Scientist: The target is a sensor histidine kinase/response regulator from Pacificimonas: MRVLFIEDDDLNRRIVEDMLRVGGADMVGASDAGEGLRIFGEDRFDVVLVDLRMPAVDGFETMKRIRQWDDERRNVPLIVVTADTGERIDDECRAAGADAILLKPVAMRELFEVIADLVVSNPRPPAPPAA

The starting antibody Fv, with its heavy (H:) and light (L:) chains each numbered sequentially, is: VH: EVQLVESGGGLVQPGGSLRLSCAASGFTLSDFNMHWVRQAPGKGLEWVAYIFAGTGRTYYADSVKGRFTISADTSKNTAYLQMNSLRAEDTAVYYCARGPAGPRPRGQNLGYWGQGTLVTVSS VL: DIQMTQSPSSLSASVGDRVTITCRASQSIVRWLAWYQQKPGKAPKLLIYSASRLRSGVPSRFSGSRSGTDFTLTISSLQPEDFATYYCQQNHQFPLTFGQGTKVEIK

A model of the two together, with the target as the first chain:
Amino acid sequence: MRVLFIEDDDLNRRIVEDMLRVGGADMVGASDAGEGLRIFGEDRFDVVLVDLRMPAVDGFETMKRIRQWDDERRNVPLIVVTADTGERIDDECRAAGADAILLKPVAMRELFEVIADLVVSNPRPPAPPAA
Amino acid sequence: EVQLVESGGGLVQPGGSLRLSCAASGFTLSDFNMHWVRQAPGKGLEWVAYIFAGTGRTYYADSVKGRFTISADTSKNTAYLQMNSLRAEDTAVYYCARGPAGPRPRGQNLGYWGQGTLVTVSS
Amino acid sequence: DIQMTQSPSSLSASVGDRVTITCRASQSIVRWLAWYQQKPGKAPKLLIYSASRLRSGVPSRFSGSRSGTDFTLTISSLQPEDFATYYCQQNHQFPLTFGQGTKVEIK
Repeated sequence: MRVLFIEDDDLNRRIVEDMLRVGGADMVGASDAGEGLRIFGEDRFDVVLVDLRMPAVDGFETMKRIRQWDDERRNVPLIVVTADTGERIDDECRAAGADAILLKPVAMRELFEVIADLVVSNPRPPAPPAA
Repeated sequence: EVQLVESGGGLVQPGGSLRLSCAASGFTLSDFNMHWVRQAPGKGLEWVAYIFAGTGRTYYADSVKGRFTISADTSKNTAYLQMNSLRAEDTAVYYCARGPAGPRPRGQNLGYWGQGTLVTVSS
Repeated sequence: DIQMTQSPSSLSASVGDRVTITCRASQSIVRWLAWYQQKPGKAPKLLIYSASRLRSGVPSRFSGSRSGTDFTLTISSLQPEDFATYYCQQNHQFPLTFGQGTKVEIK
């Protein structure tokens, strides 16, 4: 299981990395959207975690760019990690392409339940029609 | 302000057809999933179908598959339910409802509903 | 298909009572469960989503919880306006399915 986490806060990246390591997943961290999108283009990931609040390019725009990728990577499971709450935020995240939203502070069991569901049990169907 | 207004219900004979409309305002239809949910008189809620107008993706309950077609016209910000080969058990109030974007069922929380339109299938 | 079994099918309670409604999924739905309130002649209203997250504008006396495949809606102090039928709904997989409903009547 390979995970990309795009998060500008070093402590938050380390906390999530430690959780993923305990569960046997391998994480690559990116400190901003630009680095995250470059890494995403150079490698393959089973899931991408994205923080909403980042300087310059935020998590919404990051997800929109991922969903417009020119190959099958555009269908990667996207999980938002955020402190923001409410139905409006949920709607905006999903409109940008998110598959799930996790609230900070992230609970390890919830993180693995959601990843397992999105990656293993119910993978994202491809976008119709002709890509 | 988000609003959904259903229309097109009425009395129809078994085997007949009706087309329901769900006129949406306060949001862009192509950014959300639109669902139809029905409720037979005195009964519970039954999910019928959804469409994501942005891609045209649809899914139907087994009870209506092959007889009902959900569609959307983004230029009119309106979703439709074409109901063919109607049966007595299709008698219900039909609601349209809005859910978040995305192709997956996960988190399809129906936050906004119309007032419903009554379809009566009786000879 | 995932079946959602609600209990009780109806209950009577007094203003101020704590009311608990249970919904059981026939298989794991993780947290993908919503609760709706419906008053006679009206459309359903979303109260709780993701098992326990309260929708904006819904009174804090409403709460939701999960234990495995068992989900609970609690009204901590029943008010006269809470007379309604309550539905759970799984949104883990298609077809989306509702419980059969729980009618709450005020004594």

Colleague: Every structure and outcome here is computed, and none comes from a measurement.

Scientist: L:R55 forms a salt bridge with the target's E87. What does L:R55→N do?

Colleague: It is predicted to be neutral, so the starting design remains our reference. Asparagine only grazes E87, suggesting that the bridge contributes little.

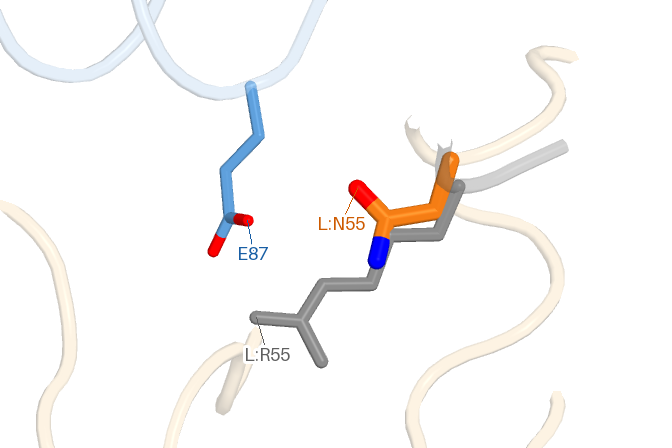
L:R55→N beside target E87, with the old side chain gray, the new one orange and target residues blue. Here and below, any dashes link polar atoms that lie close in one sampled model; the text follows the consensus of the predictions, so the two can differ.

Scientist: What about H:P100→S in CDR-H3, where proline rests against target R94?

Colleague: The modelled interaction gets much stronger, and this variant becomes the reference. Serine still meets R94, but the pose shifts: H:A101 reaches target D91, H:R104 reaches N75 and G97, and H:P103 leaves R124 and P125. Removing proline's rigid ring probably lets the loop settle better.

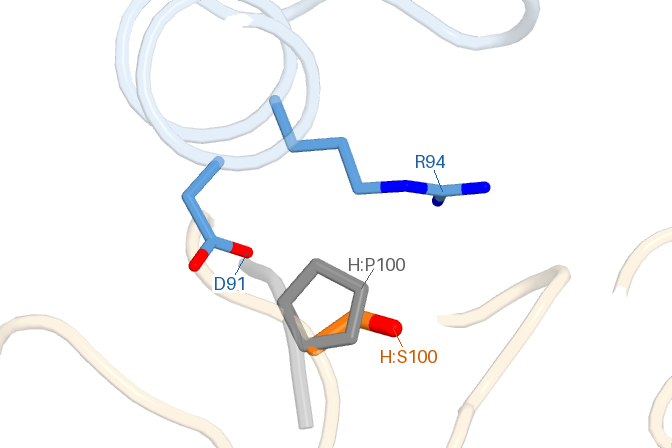
H:P100→S with target D91 and R94.

Scientist: Take H:F32→V/L:R31→P/L:Y49→R/L:R55→D. On the target, H:F32 contacts D91, L:Y49 hydrogen-bonds to D90, and L:R31 and L:R55 pair with E110 and E87.

Colleague: This variant is predicted to bind more weakly and is dropped. L:R49 bridges to D90 and D91, but the other substitutions surrender their old contacts. Those losses may together outweigh the gain.

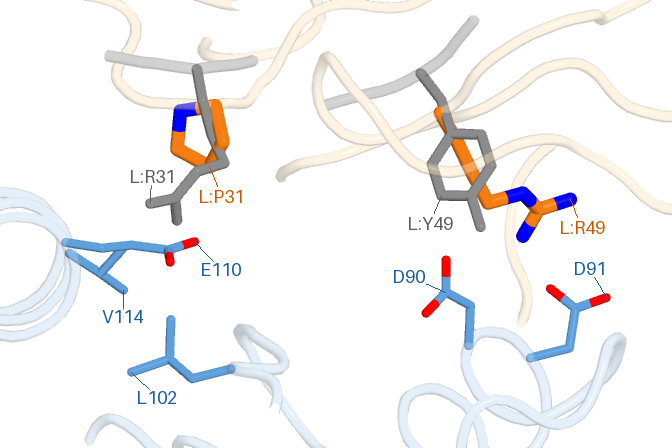
L:Y49→R and L:R31→P with target D90, D91, E110 and V114.

Scientist: H:R104 pairs with target D99, bonds to the N75 backbone, and touches G97 and the positively charged R67. How does H:R104→M fare?

Colleague: It is predicted to boost binding and joins the reference. Methionine lies against target R94, D99 and P125, and its backbone bonds to R94. Relief of charge repulsion and the new packing plausibly compensate for losing both the D99 bridge and that between H:R98 and target D91.

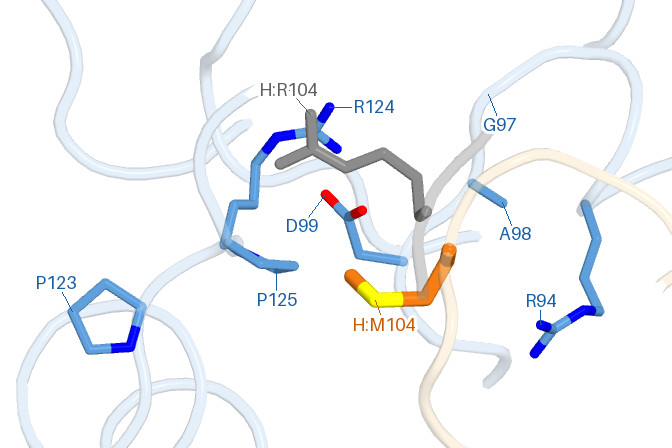
H:R104→M with target R94, D99 and P125.

Scientist: H:S100 sits against target R94. What happens with H:S100→N?

Colleague: The modelled interaction gets much weaker, so serine stays. Asparagine still touches R94, but the backbones of H:A101, H:M104 and H:R106 all lose their hydrogen bonds to it. The larger side chain may push the loop out of alignment.

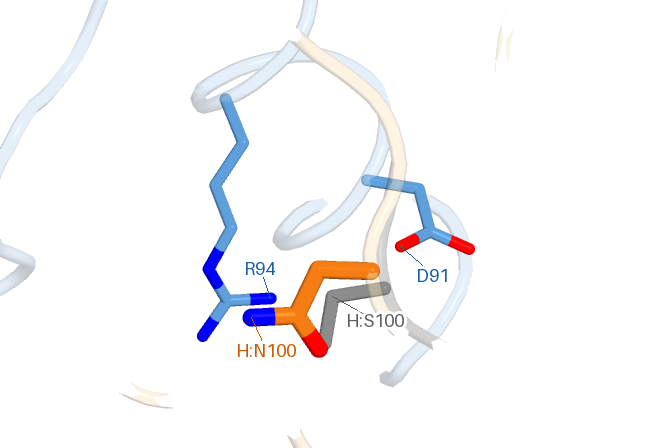
H:S100→N with target D91 and R94.

Scientist: And H:S100→T/H:A101→D/H:G107→L/L:R31→Y? The original heavy-chain residues border target R94, with H:A101 bonding through its backbone to R94 and D91. L:R31 holds target E110 and the I101 backbone.

Colleague: The combination is predicted to be strongly deleterious, and the reference stands. No reliable bound arrangement emerges, so contacts cannot explain it. Crowding near R94, or an aspartate facing acidic D91, could contribute.

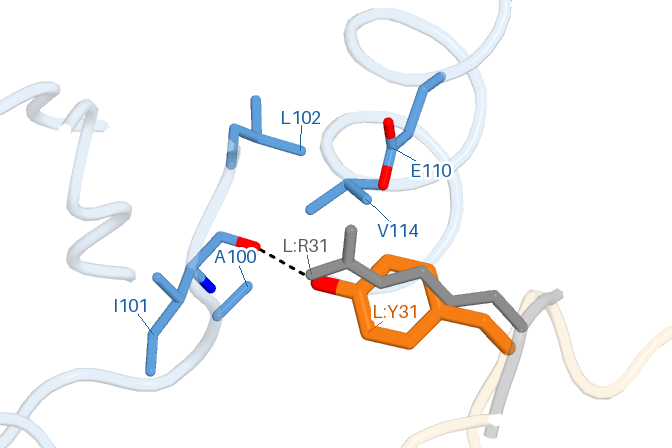
L:R31→Y with target I101, E110 and V114.

Scientist: Consider H:M104→S/L:R31→Y/L:H92→K/L:Q93→N. Methionine covers target R94, D99 and P125, and L:R31 holds E110 and I101. L:H92 and L:Q93 hydrogen-bond to D117 and N122, respectively.

Colleague: Together they are predicted to diminish binding, and none is kept. L:K92 gains a salt bridge to D117, but H:S104 retains only the backbone bond to R94, and L:N93 makes no lasting contact. L:Y31 touches E110 and V114 without pairing charges. Lost packing and polar contacts probably share the blame.

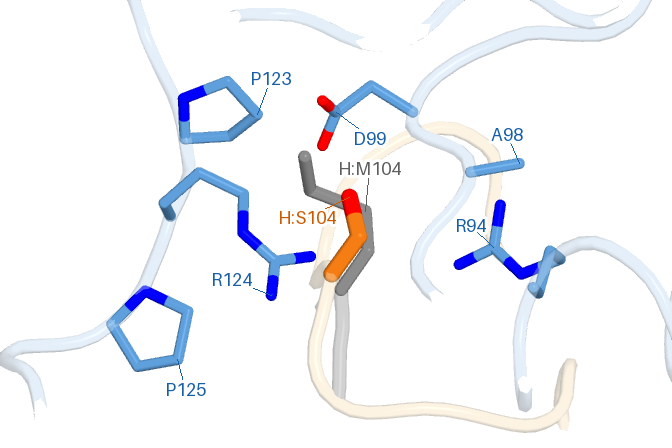
H:M104→S with target R94, D99 and P125.

Scientist: What of H:G111→L/L:W32→I/L:R55→N/L:H92→F? H:G111 skims target E87, with which L:R55 pairs. L:W32 brushes A100 and D117, and L:H92 bonds to D117.

Colleague: It is predicted to bind far more weakly, leaving the reference unchanged. Its placement on the target is too uncertain to read contacts. L:R55→N alone looked neutral earlier, so suspicion falls on the others. Phenylalanine, for instance, cannot replace histidine's hydrogen bond.

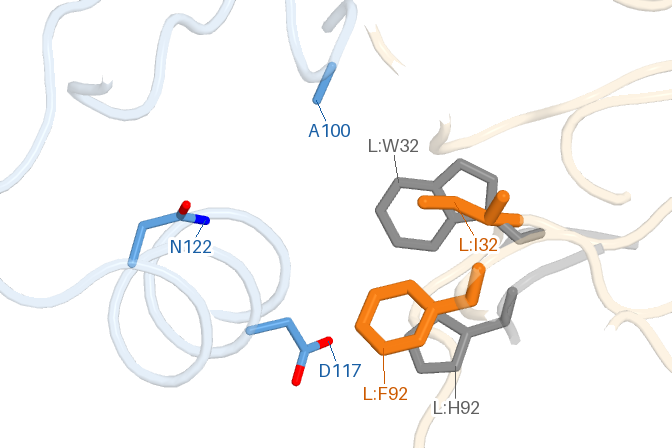
L:H92→F and L:W32→I with target A100, D117 and N122.

Scientist: H:G102 makes only glancing contact with target R94 and A95. What does H:G102→L bring?

Colleague: A much weaker modelled interaction, so glycine remains. There is no dependable pose to interpret, but the loop may need glycine's small size or the backbone angles it allows.

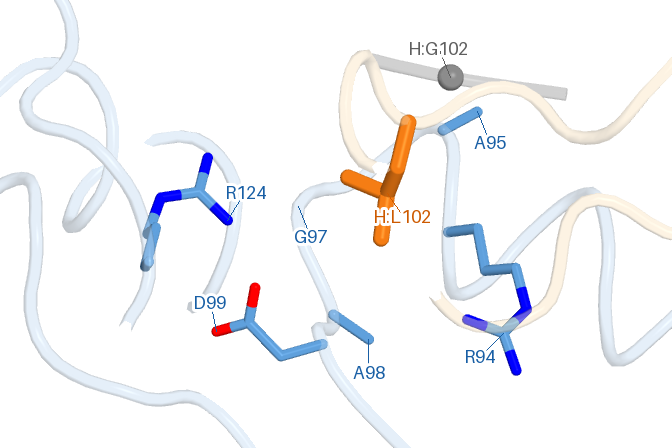
H:G102→L with target R94, A95 and D99.

Scientist: And H:P105→G, where proline lies against target P125?

Colleague: That is predicted to be deleterious, and proline is retained. Glycine gives up the P125 contact. H:A101 and H:M104 lose their backbone bonds to target R94, although H:G107 gains one. This ring seems to provide both a nonpolar surface and useful stiffness.

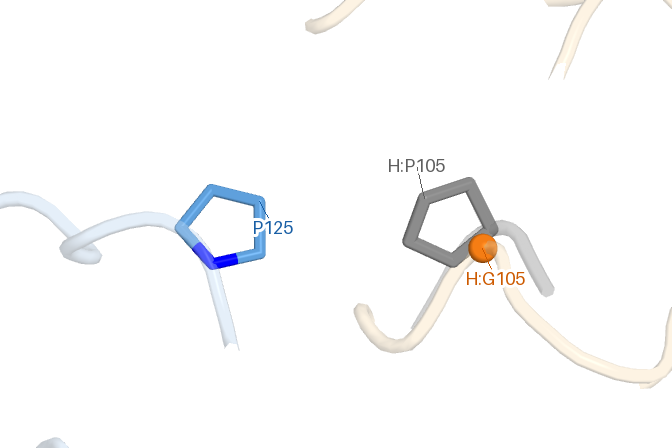
H:P105→G with target P125.

Scientist: How about H:T55→E/H:R106→H/L:R55→G/L:H92→R? H:T55 grazes target P128, H:R106 bonds to R94 and N122, L:R55 pairs with E87, and L:H92 bonds to D117.

Colleague: This variant is predicted to bind more tightly and becomes the reference. L:R92 forms a salt bridge with D117 and hydrogen bonds with S121 and N122. H:H106 still engages R94 and N122, while H:E55 settles against P128. L:G55 hardly reaches E87, but L:Y49 now contacts it, and H:R98 regains its bridge to D91. Arginine's reach and charge appear to suit the D117 site, though no substitution can be credited alone.

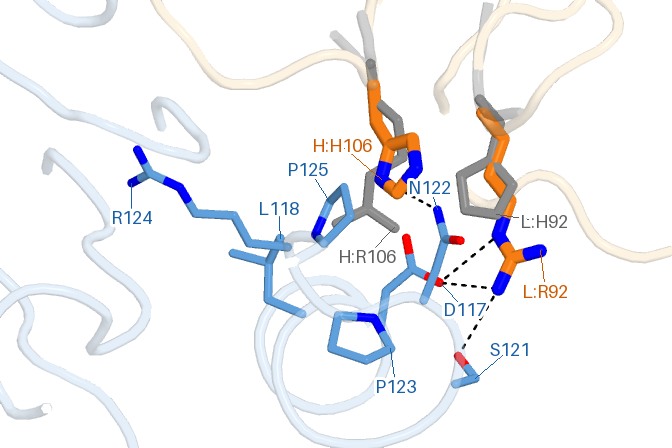
H:R106→H and L:H92→R with target D117, S121 and N122.

Scientist: L:R53 bonds to the target's I101 backbone and leans on its leucine L103. What follows from L:R53→P?

Colleague: Predicted binding is essentially unchanged, and the reference keeps arginine. Proline loses the hydrogen bond and scarcely meets the leucine, so these contacts look dispensable.

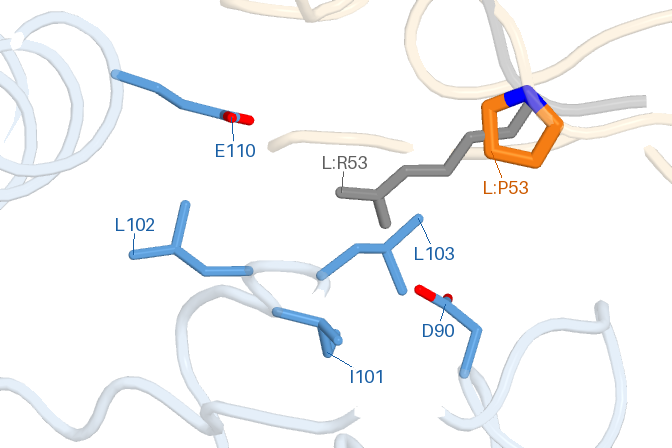
L:R53→P with target I101 and L103.

Scientist: In CDR-H2, H:R57 lies along target P125 and P128 and bonds to the P126 backbone. What does H:R57→Y do?

Colleague: It is predicted to diminish binding sharply, so arginine stays. Tyrosine touches A127 and P128 but misses P125 and the backbone bond. H:E55 also loses P128, and L:R92 loses S121. Arginine's long, flexible side chain probably anchors this proline-rich loop in a way a stiff ring cannot.

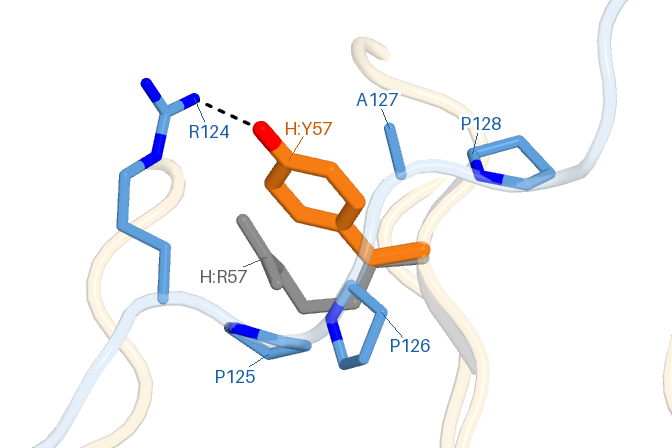
H:R57→Y with target P125, P126, A127 and P128.

Scientist: And H:P103→T/H:P105→L/L:R31→V/L:R53→N? H:P103 brushes target R94 and R124, and H:P105 meets P125. Both arginines bond to the I101 backbone, with L:R31 also pairing with E110 and L:R53 touching target L103.

Colleague: The modelled interaction gets far weaker, and the variant is set aside. H:T103 bonds to R124 and H:L105 keeps P125, but both I101 bonds and the E110 bridge disappear, as does the bond from H:M104 to R94. Losing L:R31 and reshaping CDR-H3 are plausible causes that cannot be separated here.

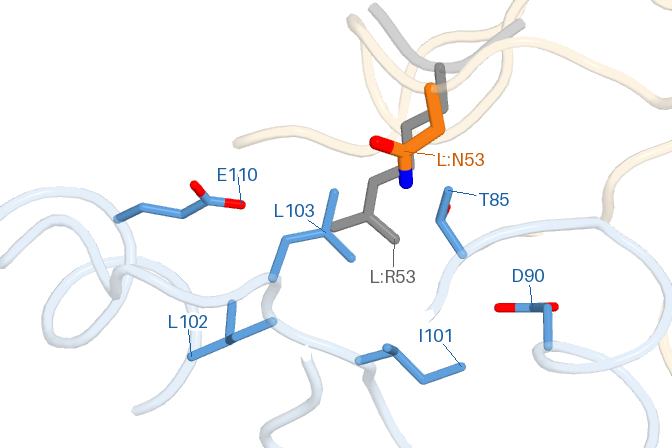
L:R53→N with target I101 and L103.

Scientist: Which design comes out best overall?

Colleague: The one carrying H:T55→E/H:P100→S/H:R104→M/H:R106→H/L:R55→G/L:H92→R, predicted to bind far more tightly than the start, with a confidently modelled interface: VH: EVQLVESGGGLVQPGGSLRLSCAASGFTLSDFNMHWVRQAPGKGLEWVAYIFAGEGRTYYADSVKGRFTISADTSKNTAYLQMNSLRAEDTAVYYCARGSAGPMPHGQNLGYWGQGTLVTVSS VL: DIQMTQSPSSLSASVGDRVTITCRASQSIVRWLAWYQQKPGKAPKLLIYSASRLGSGVPSRFSGSRSGTDFTLTISSLQPEDFATYYCQQNRQFPLTFGQGTKVEIK

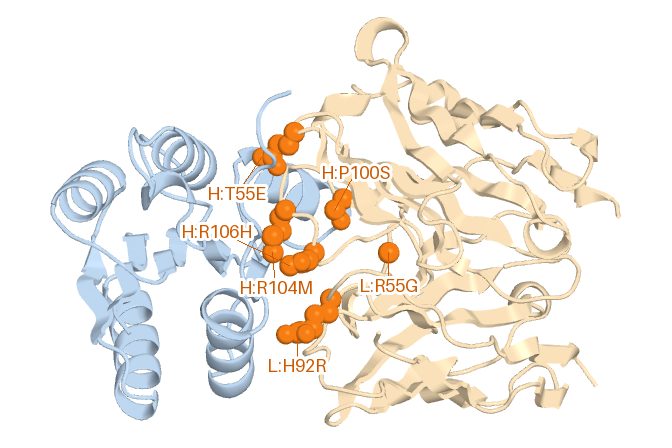
The whole final complex, with the target pale blue, the binder pale orange and side chains that differ from the start as orange spheres.

Scientist: So what does this target want from a binder?

Colleague: The predictions favor a CDR-H3 whose backbone hydrogen-bonds to target R94, with a small serine at H:100, glycine at H:102, uncharged methionine at H:104 and proline at H:105. They also favor H:R57 along the target's proline-rich loop. Positive side chains face its acidic residues: H:R98 at D91, L:R31 at E110, L:R66 at E113 and L:R92 at D117, though none is tested in isolation. L:53 and L:55 appear tolerant. The changes to avoid are added bulk at H:100 or H:102, glycine at H:105, tyrosine at H:57 and, less certainly, removal of the charge at L:31.